# Reading a minibinder interface on a DUF507 protein

The binder covered a largely helical surface of a DUF507 domain-containing protein from Clostridiaceae, where tyrosines and aliphatic side chains lay among charged ones. The target sequence may represent just one domain of that protein.

Target: MDVESNSILINKDILEKVKTDVNKIKILSNEEEIKVIADEILLILEKRDLTTGKKIVEMTILDRIKQKMKDTTDKDLNVKLYILYRKLEDKKISEDEALRLFEIYVNSEYTEGYI

Starting 83-residue minibinder: SSMSLEEKKEYLKDLLLFLAEEALPGNEEAREKAREDAEIIAENFVGYEDKVLQVLRDFYSEYPDVDVEKVLEEFRKIYKKYQ

The binder's second and third helices, with the loop between them, faced the stretch of target from M69 to K92. Each step made substitutions in the baseline, meaning the best design so far, and was compared with it. All structures and binding effects described here were computed, not measured.

## Step 1: K33D and Q54N

Binder K33, in helix 2, formed a salt bridge with target D90 and lay against the like-charged R86. Q54, in helix 3, only grazed target V79. With both replaced, predicted affinity fell sharply, and the starting design remained the baseline. The variant had no reliable pose. An aspartate facing D90 could turn attraction into repulsion, although Q54N may also have contributed.

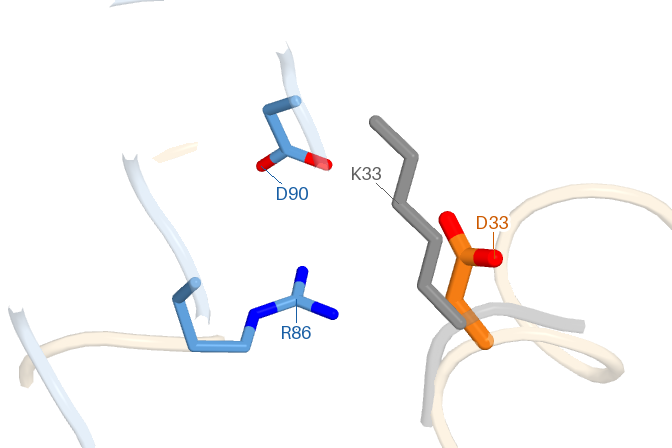
K33D near target R86 and D90, with the old side chain in gray, the new one in orange and target residues in blue. Throughout, dashed lines are the polar contacts of just the one model drawn; the text counts only contacts that most of the models share.

## Step 2: Y48S

Y48, in the binder's connecting loop, rested against target K75. Serine here was predicted to impair binding severely and was not kept. The binder could no longer be placed with confidence. A ring offers a broad face to the hydrocarbon stem of a lysine, and serine was probably too small to replace it.

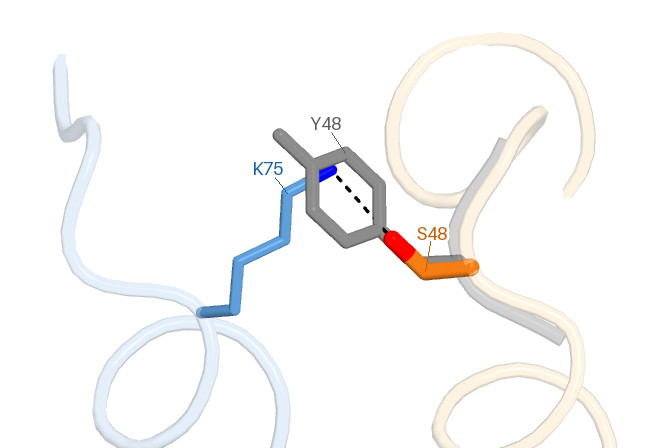
Y48S beside target K75.

## Step 3: Y48Q and V55A

This step changed binder Y48, the partner of target K75, along with V55, which sat in helix 3 against target V79 and Y82. Computed binding went far down, leaving no trustworthy pose, and the pair was dropped. Glutamine lacks the ring and alanine lacks two of valine's carbons, so either could have cost nonpolar contact.

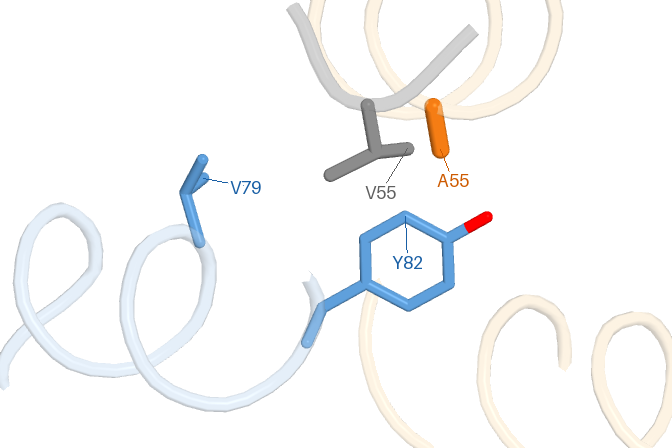
V55A with target V79 and Y82.

## Step 4: K51E and E62S

Both original residues made salt bridges from binder helix 3: K51 with target D76, and E62 with target K92. K51 also lay along target K75 and V79. Predicted affinity fell steeply, so the baseline stood. No dependable complex emerged. The substitutions removed both charge pairings and would put an acid near D76, but their shares of the loss could not be separated.

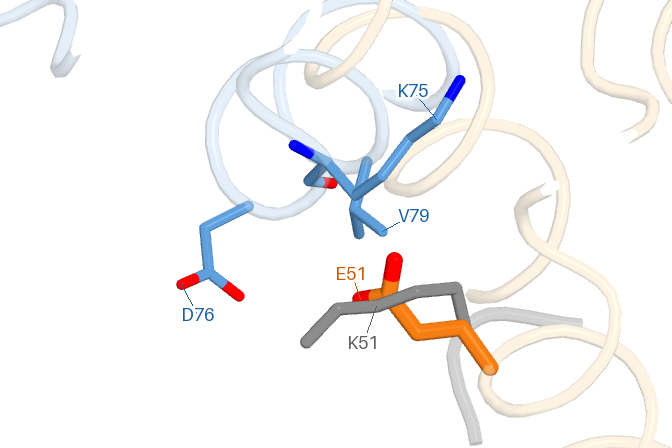
K51E, laid onto the earlier design's pose, with target K75, D76 and V79.

## Step 5: F45Y and D58E

Binder F45, in helix 2, nestled against target M69, N78 and V79, while D58, in helix 3, touched target I83. Computed binding went down, and neither substitution was retained.

Y45 hydrogen-bonded to the side chain and backbone of target N78 and still touched V79, but left M69. Binder N44 also gained a hydrogen bond to N78, while binder I41 lost target Y82. E58 stayed against I83. The new polar contacts may not have repaid the lost nonpolar ones, though a cost from D58E could not be excluded.

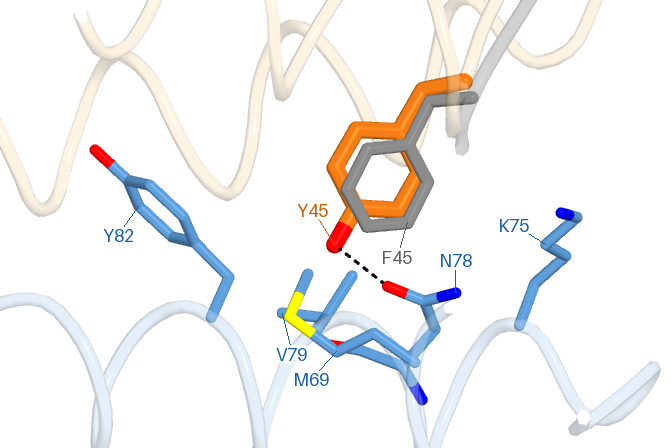
F45Y among target M69, K75, N78, V79 and Y82.

## Step 6: E36S

E36, in binder helix 2, sat close to another acid, target E89. Serine left predicted affinity essentially unchanged, and the baseline kept its glutamate. S36 merely brushed target Y85. Removing the like charge brought no evident gain, perhaps because water already screened the repulsion.

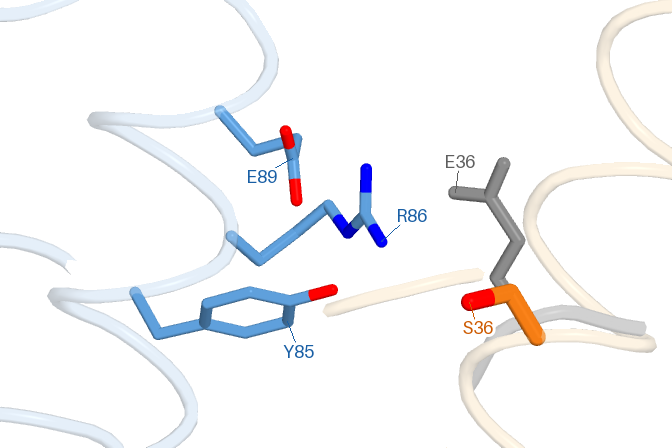
E36S near target Y85, R86 and E89.

## Step 7: K33Y and V55I

Binder K33 paired with target D90 beside R86, and V55 contacted target V79 and Y82. Together, the substitutions were predicted to impair binding greatly and were discarded. The model gave no convincing arrangement of the chains. Tyrosine could not preserve the salt bridge and isoleucine might have crowded its neighbours, so both were suspects.

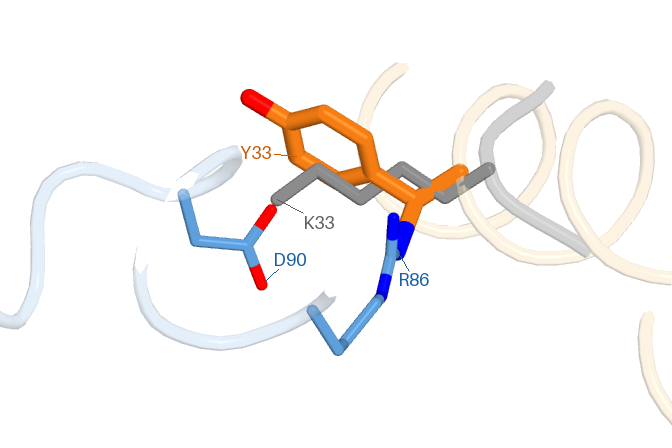
K33Y with target R86 and D90.

## Step 8: V55L

Here binder V55, set against target V79 and Y82, was changed alone. Computed binding dropped a long way, and valine stayed. The pose became uncertain even though leucine is also hydrophobic. This suggested a site sensitive to size and branching, consistent with the earlier losses in variants carrying alanine or isoleucine.

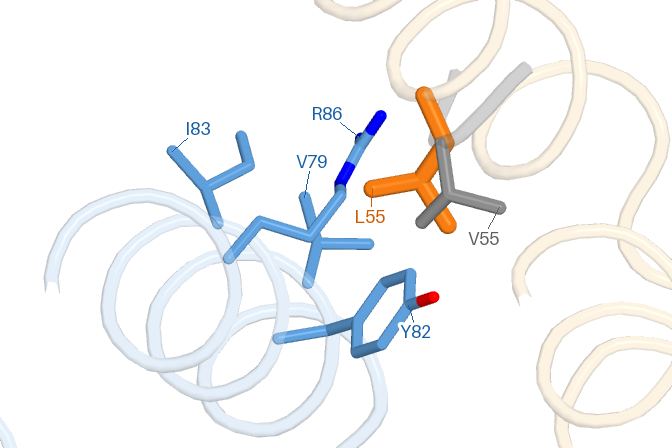
V55L with target V79, Y82, I83 and R86.

## Step 9: K51P and K70E

Binder K51 bridged to target D76 and touched K75 and V79, whereas the binder's own K70, in helix 4, had no persistent target contact. A large fall in predicted affinity left the baseline in place. The variant lacked a credible pose. Proline was the likelier cause, since it removes the charge and can distort a helix, but it was not tested alone.

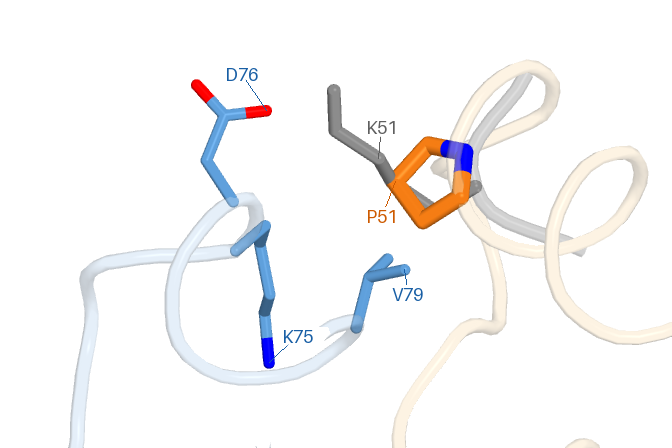
K51P, superimposed on the earlier design's pose, with target K75, D76 and V79.

## Step 10: K51Q

This single substitution replaced the binder lysine that reached past target K75 and V79 to D76. It was predicted to impair binding heavily and was not carried forward. Again no pose was secure. Glutamine suits a helix and retains much of lysine's length, so the missing positive charge was the simplest explanation, and one that also fitted the glutamate and proline variants.

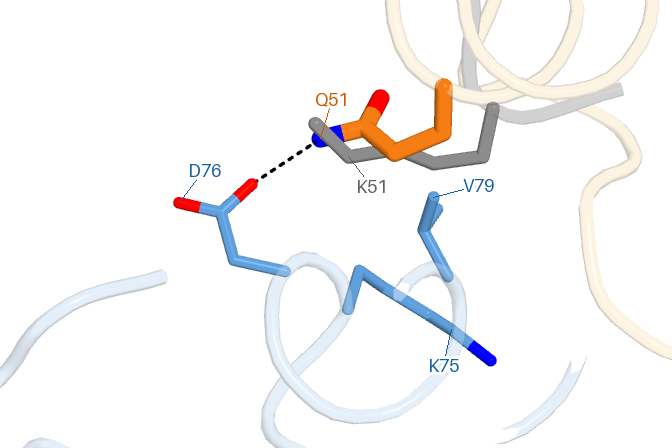
K51Q with target K75, D76 and V79.

## Step 11: D37M and N44H

Binder D37, in helix 2, hydrogen-bonded to target Y82 and Y85 and formed a salt bridge with R86. Farther along, N44 touched target M69 and made a backbone hydrogen bond with K75. Computed binding went down drastically, and both were left as they had been. The complex could not be modelled reliably. Methionine cannot reproduce the aspartate's polar network, though the bulkier histidine might also have interfered.

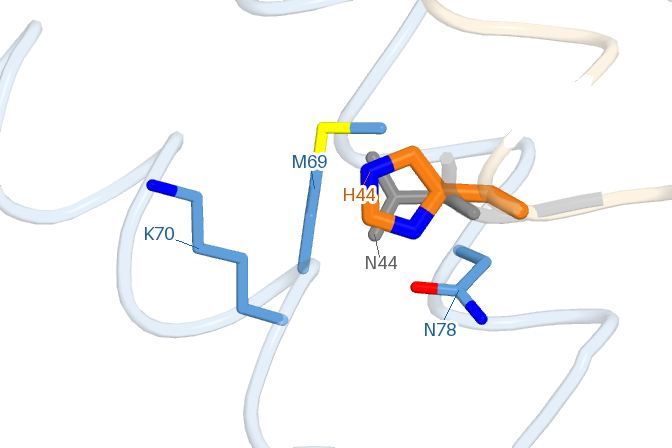
N44H near target M69, K70 and N78.

## Step 12: D58S

Binder D58 held a carboxylate against the hydrophobic target I83. With serine there, predicted affinity rose, and this design became the baseline. S58 touched the same isoleucine, so the contacts alone did not explain the gain. A neutral residue may be cheaper to shield from water, which would also fit the lack of benefit in the variant carrying D58E.

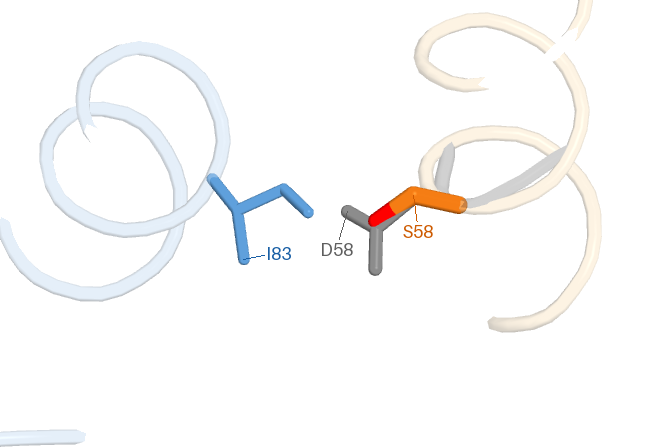
D58S beside target I83, with the old binder laid onto the new pose.

## Step 13: V55I and F59V

In binder helix 3, V55 met target V79 and Y82, while F59 made only glancing contact with target Y82 and R86. Predicted affinity fell a great deal, and the D58S design remained the baseline. No well-defined pose survived. Isoleucine may have fitted poorly at 55, or losing the phenylalanine ring may have loosened the binder's own packing.

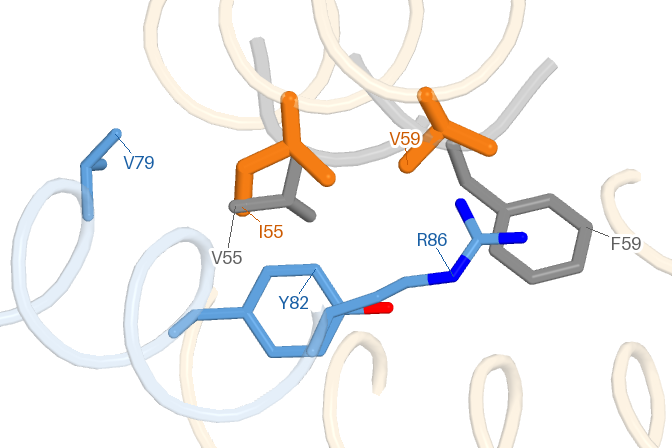
V55I and F59V with target V79, Y82 and R86.

## Step 14: D37S and K81L

Binder D37 linked target Y82, Y85 and R86, while binder K81, in helix 4, made no lasting contact with the target. The pair was predicted to impair binding markedly and was set aside. Placement of the binder was unreliable. Short, neutral serine probably could not serve all of the aspartate's partners, although an indirect effect of K81L remained possible.

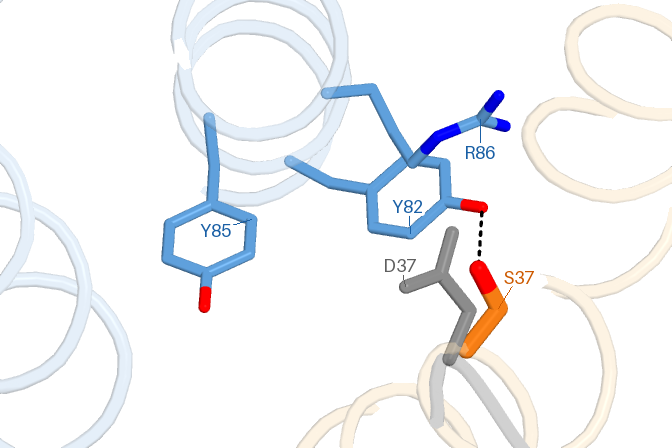
D37S with target Y82, Y85 and R86.

## Step 15: N44Y and K51P

Binder N44 lay by target M69 and K75, and K51 supplied the salt bridge to target D76. Computed binding plunged, so the baseline did not change. There was no dependable pose to inspect. Losing the lysine could have been enough, as K51Q had shown, so little could be learned about tyrosine at 44.

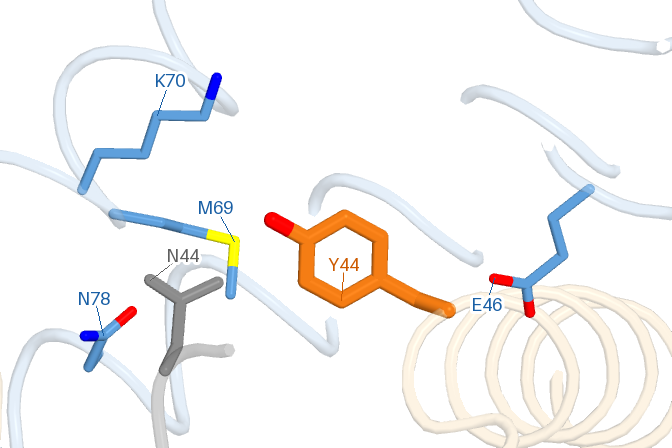
N44Y, laid onto the earlier design's pose, near target E46, M69, K70 and N78.

## Step 16: K33Y and E36I

In this baseline, binder K33 lay against target R86 and D90, pairing with the latter, and E36 was near target E89. Predicted affinity fell far below the baseline's, and neither substitution was adopted. The binding arrangement was unresolved. Every variant lacking K33 had now fared badly, which pointed to its salt bridge, but each had carried a second substitution.

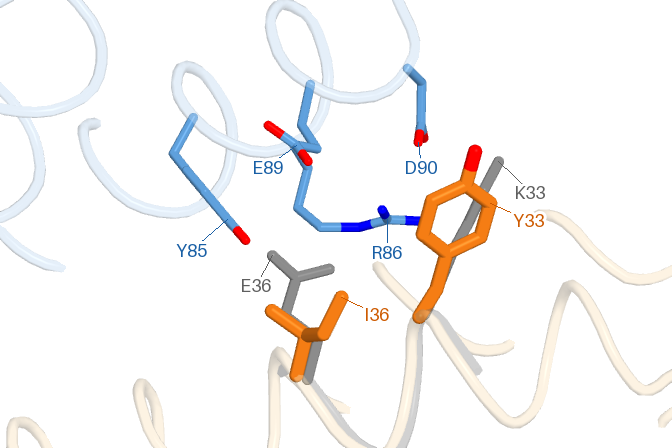
K33Y and E36I with target Y85, R86, E89 and D90.

## Step 17: K13R and Y48F

Binder K13, in helix 1, had no regular partner on the target, and loop residue Y48 leaned on target K75. Computed binding held about level, and the baseline was retained. R13 likewise made no steady contact, while F48 preserved the contact with K75. Set beside the serine and glutamine variants, this suggested that the ring mattered and its hydroxyl was dispensable.

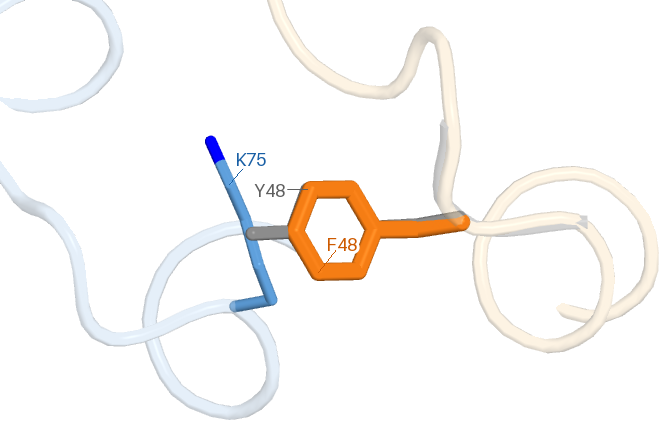
Y48F beside target K75.

## Step 18: E49A and S58Y

Both positions lay in binder helix 3, where E49 had no sustained target contact and S58 touched target I83. The pair was predicted to improve binding and became the new baseline.

A49 still had no steady partner, but Y58 spread across target I83, R86 and K87. Like serine it was neutral, and its ring could also cover the nonpolar stems of the basic residues. That plausibly explained the gain, although alanine favors helices and E49A may have helped.

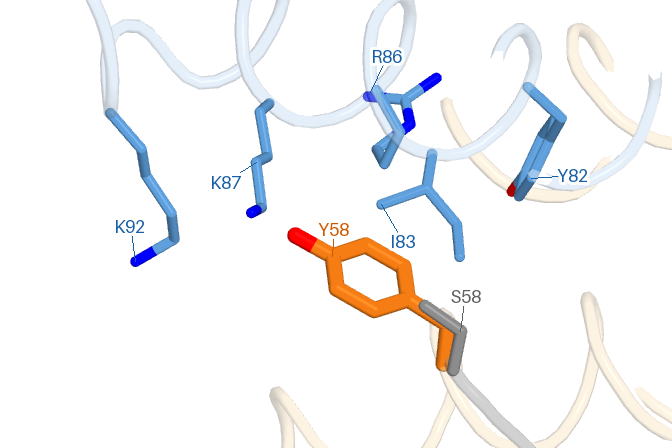
S58Y among target Y82, I83, R86, K87 and K92.

## Step 19: D37E

Binder D37 hydrogen-bonded to target Y82 and Y85 and paired with R86. Lengthening it by one methylene sent computed binding steeply down, and aspartate was kept.

E37 retained the bonds to Y82 and R86, but lost the one to Y85 and approached the like-charged target E89. Binder E36 moved away from E89 but also lost a hydrogen bond it had been making to Y85, and binder I40 exchanged target M69 for Y82. The site apparently needed aspartate's reach as well as its charge, in keeping with the methionine and serine variants.

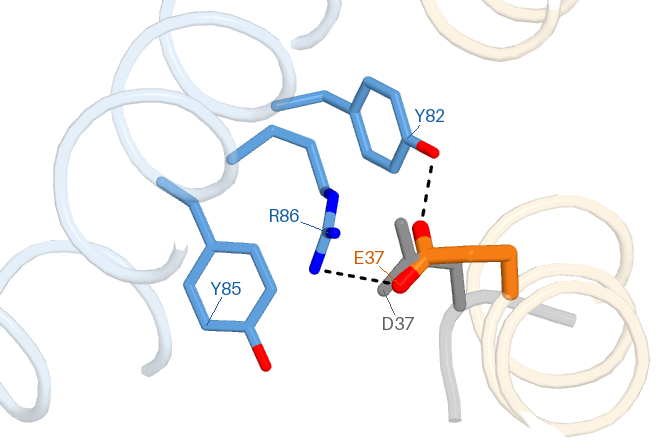
D37E with target Y82, Y85 and R86.

## What this target wants from a binder

The best design came from step 18 and differed from the start by E49A and D58Y. Its predicted affinity was far higher than the starting design's, and its interface was modelled with confidence.

Final design: SSMSLEEKKEYLKDLLLFLAEEALPGNEEAREKAREDAEIIAENFVGYADKVLQVLRYFYSEYPDVDVEKVLEEFRKIYKKYQ

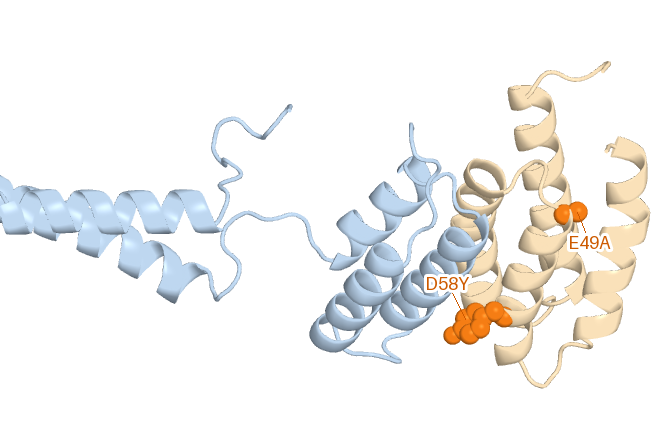
The final complex, with the target in pale blue, the binder in pale orange and side chains that differ from the start as orange spheres.

The predictions favored a nonpolar centre, with binder I40, I41, F45 and V55 together covering target M69, V79, Y82 and Y85. Single substitutions gave the firmest support for valine at 55, aspartate at 37 facing target Y82, Y85 and R86, and lysine at 51 facing target D76. Position 48 appeared to need an aromatic ring against target K75, either tyrosine or phenylalanine.

At binder position 58, neutral side chains were favored beside target I83, and the best design used tyrosine to reach R86 and K87 as well. Binder K33 and E62, paired with target D90 and K92, and N44 beside target M69 seemed worth preserving, though none was changed alone. Position 36 tolerated serine.

The predictions argued against removing the charge at 51, stripping the ring from 48, or trusting extra hydrogen bonds at 45 to make up for lost packing. They also warned against assuming that a similar side chain will do, since V55L and D37E each caused a large loss of computed binding.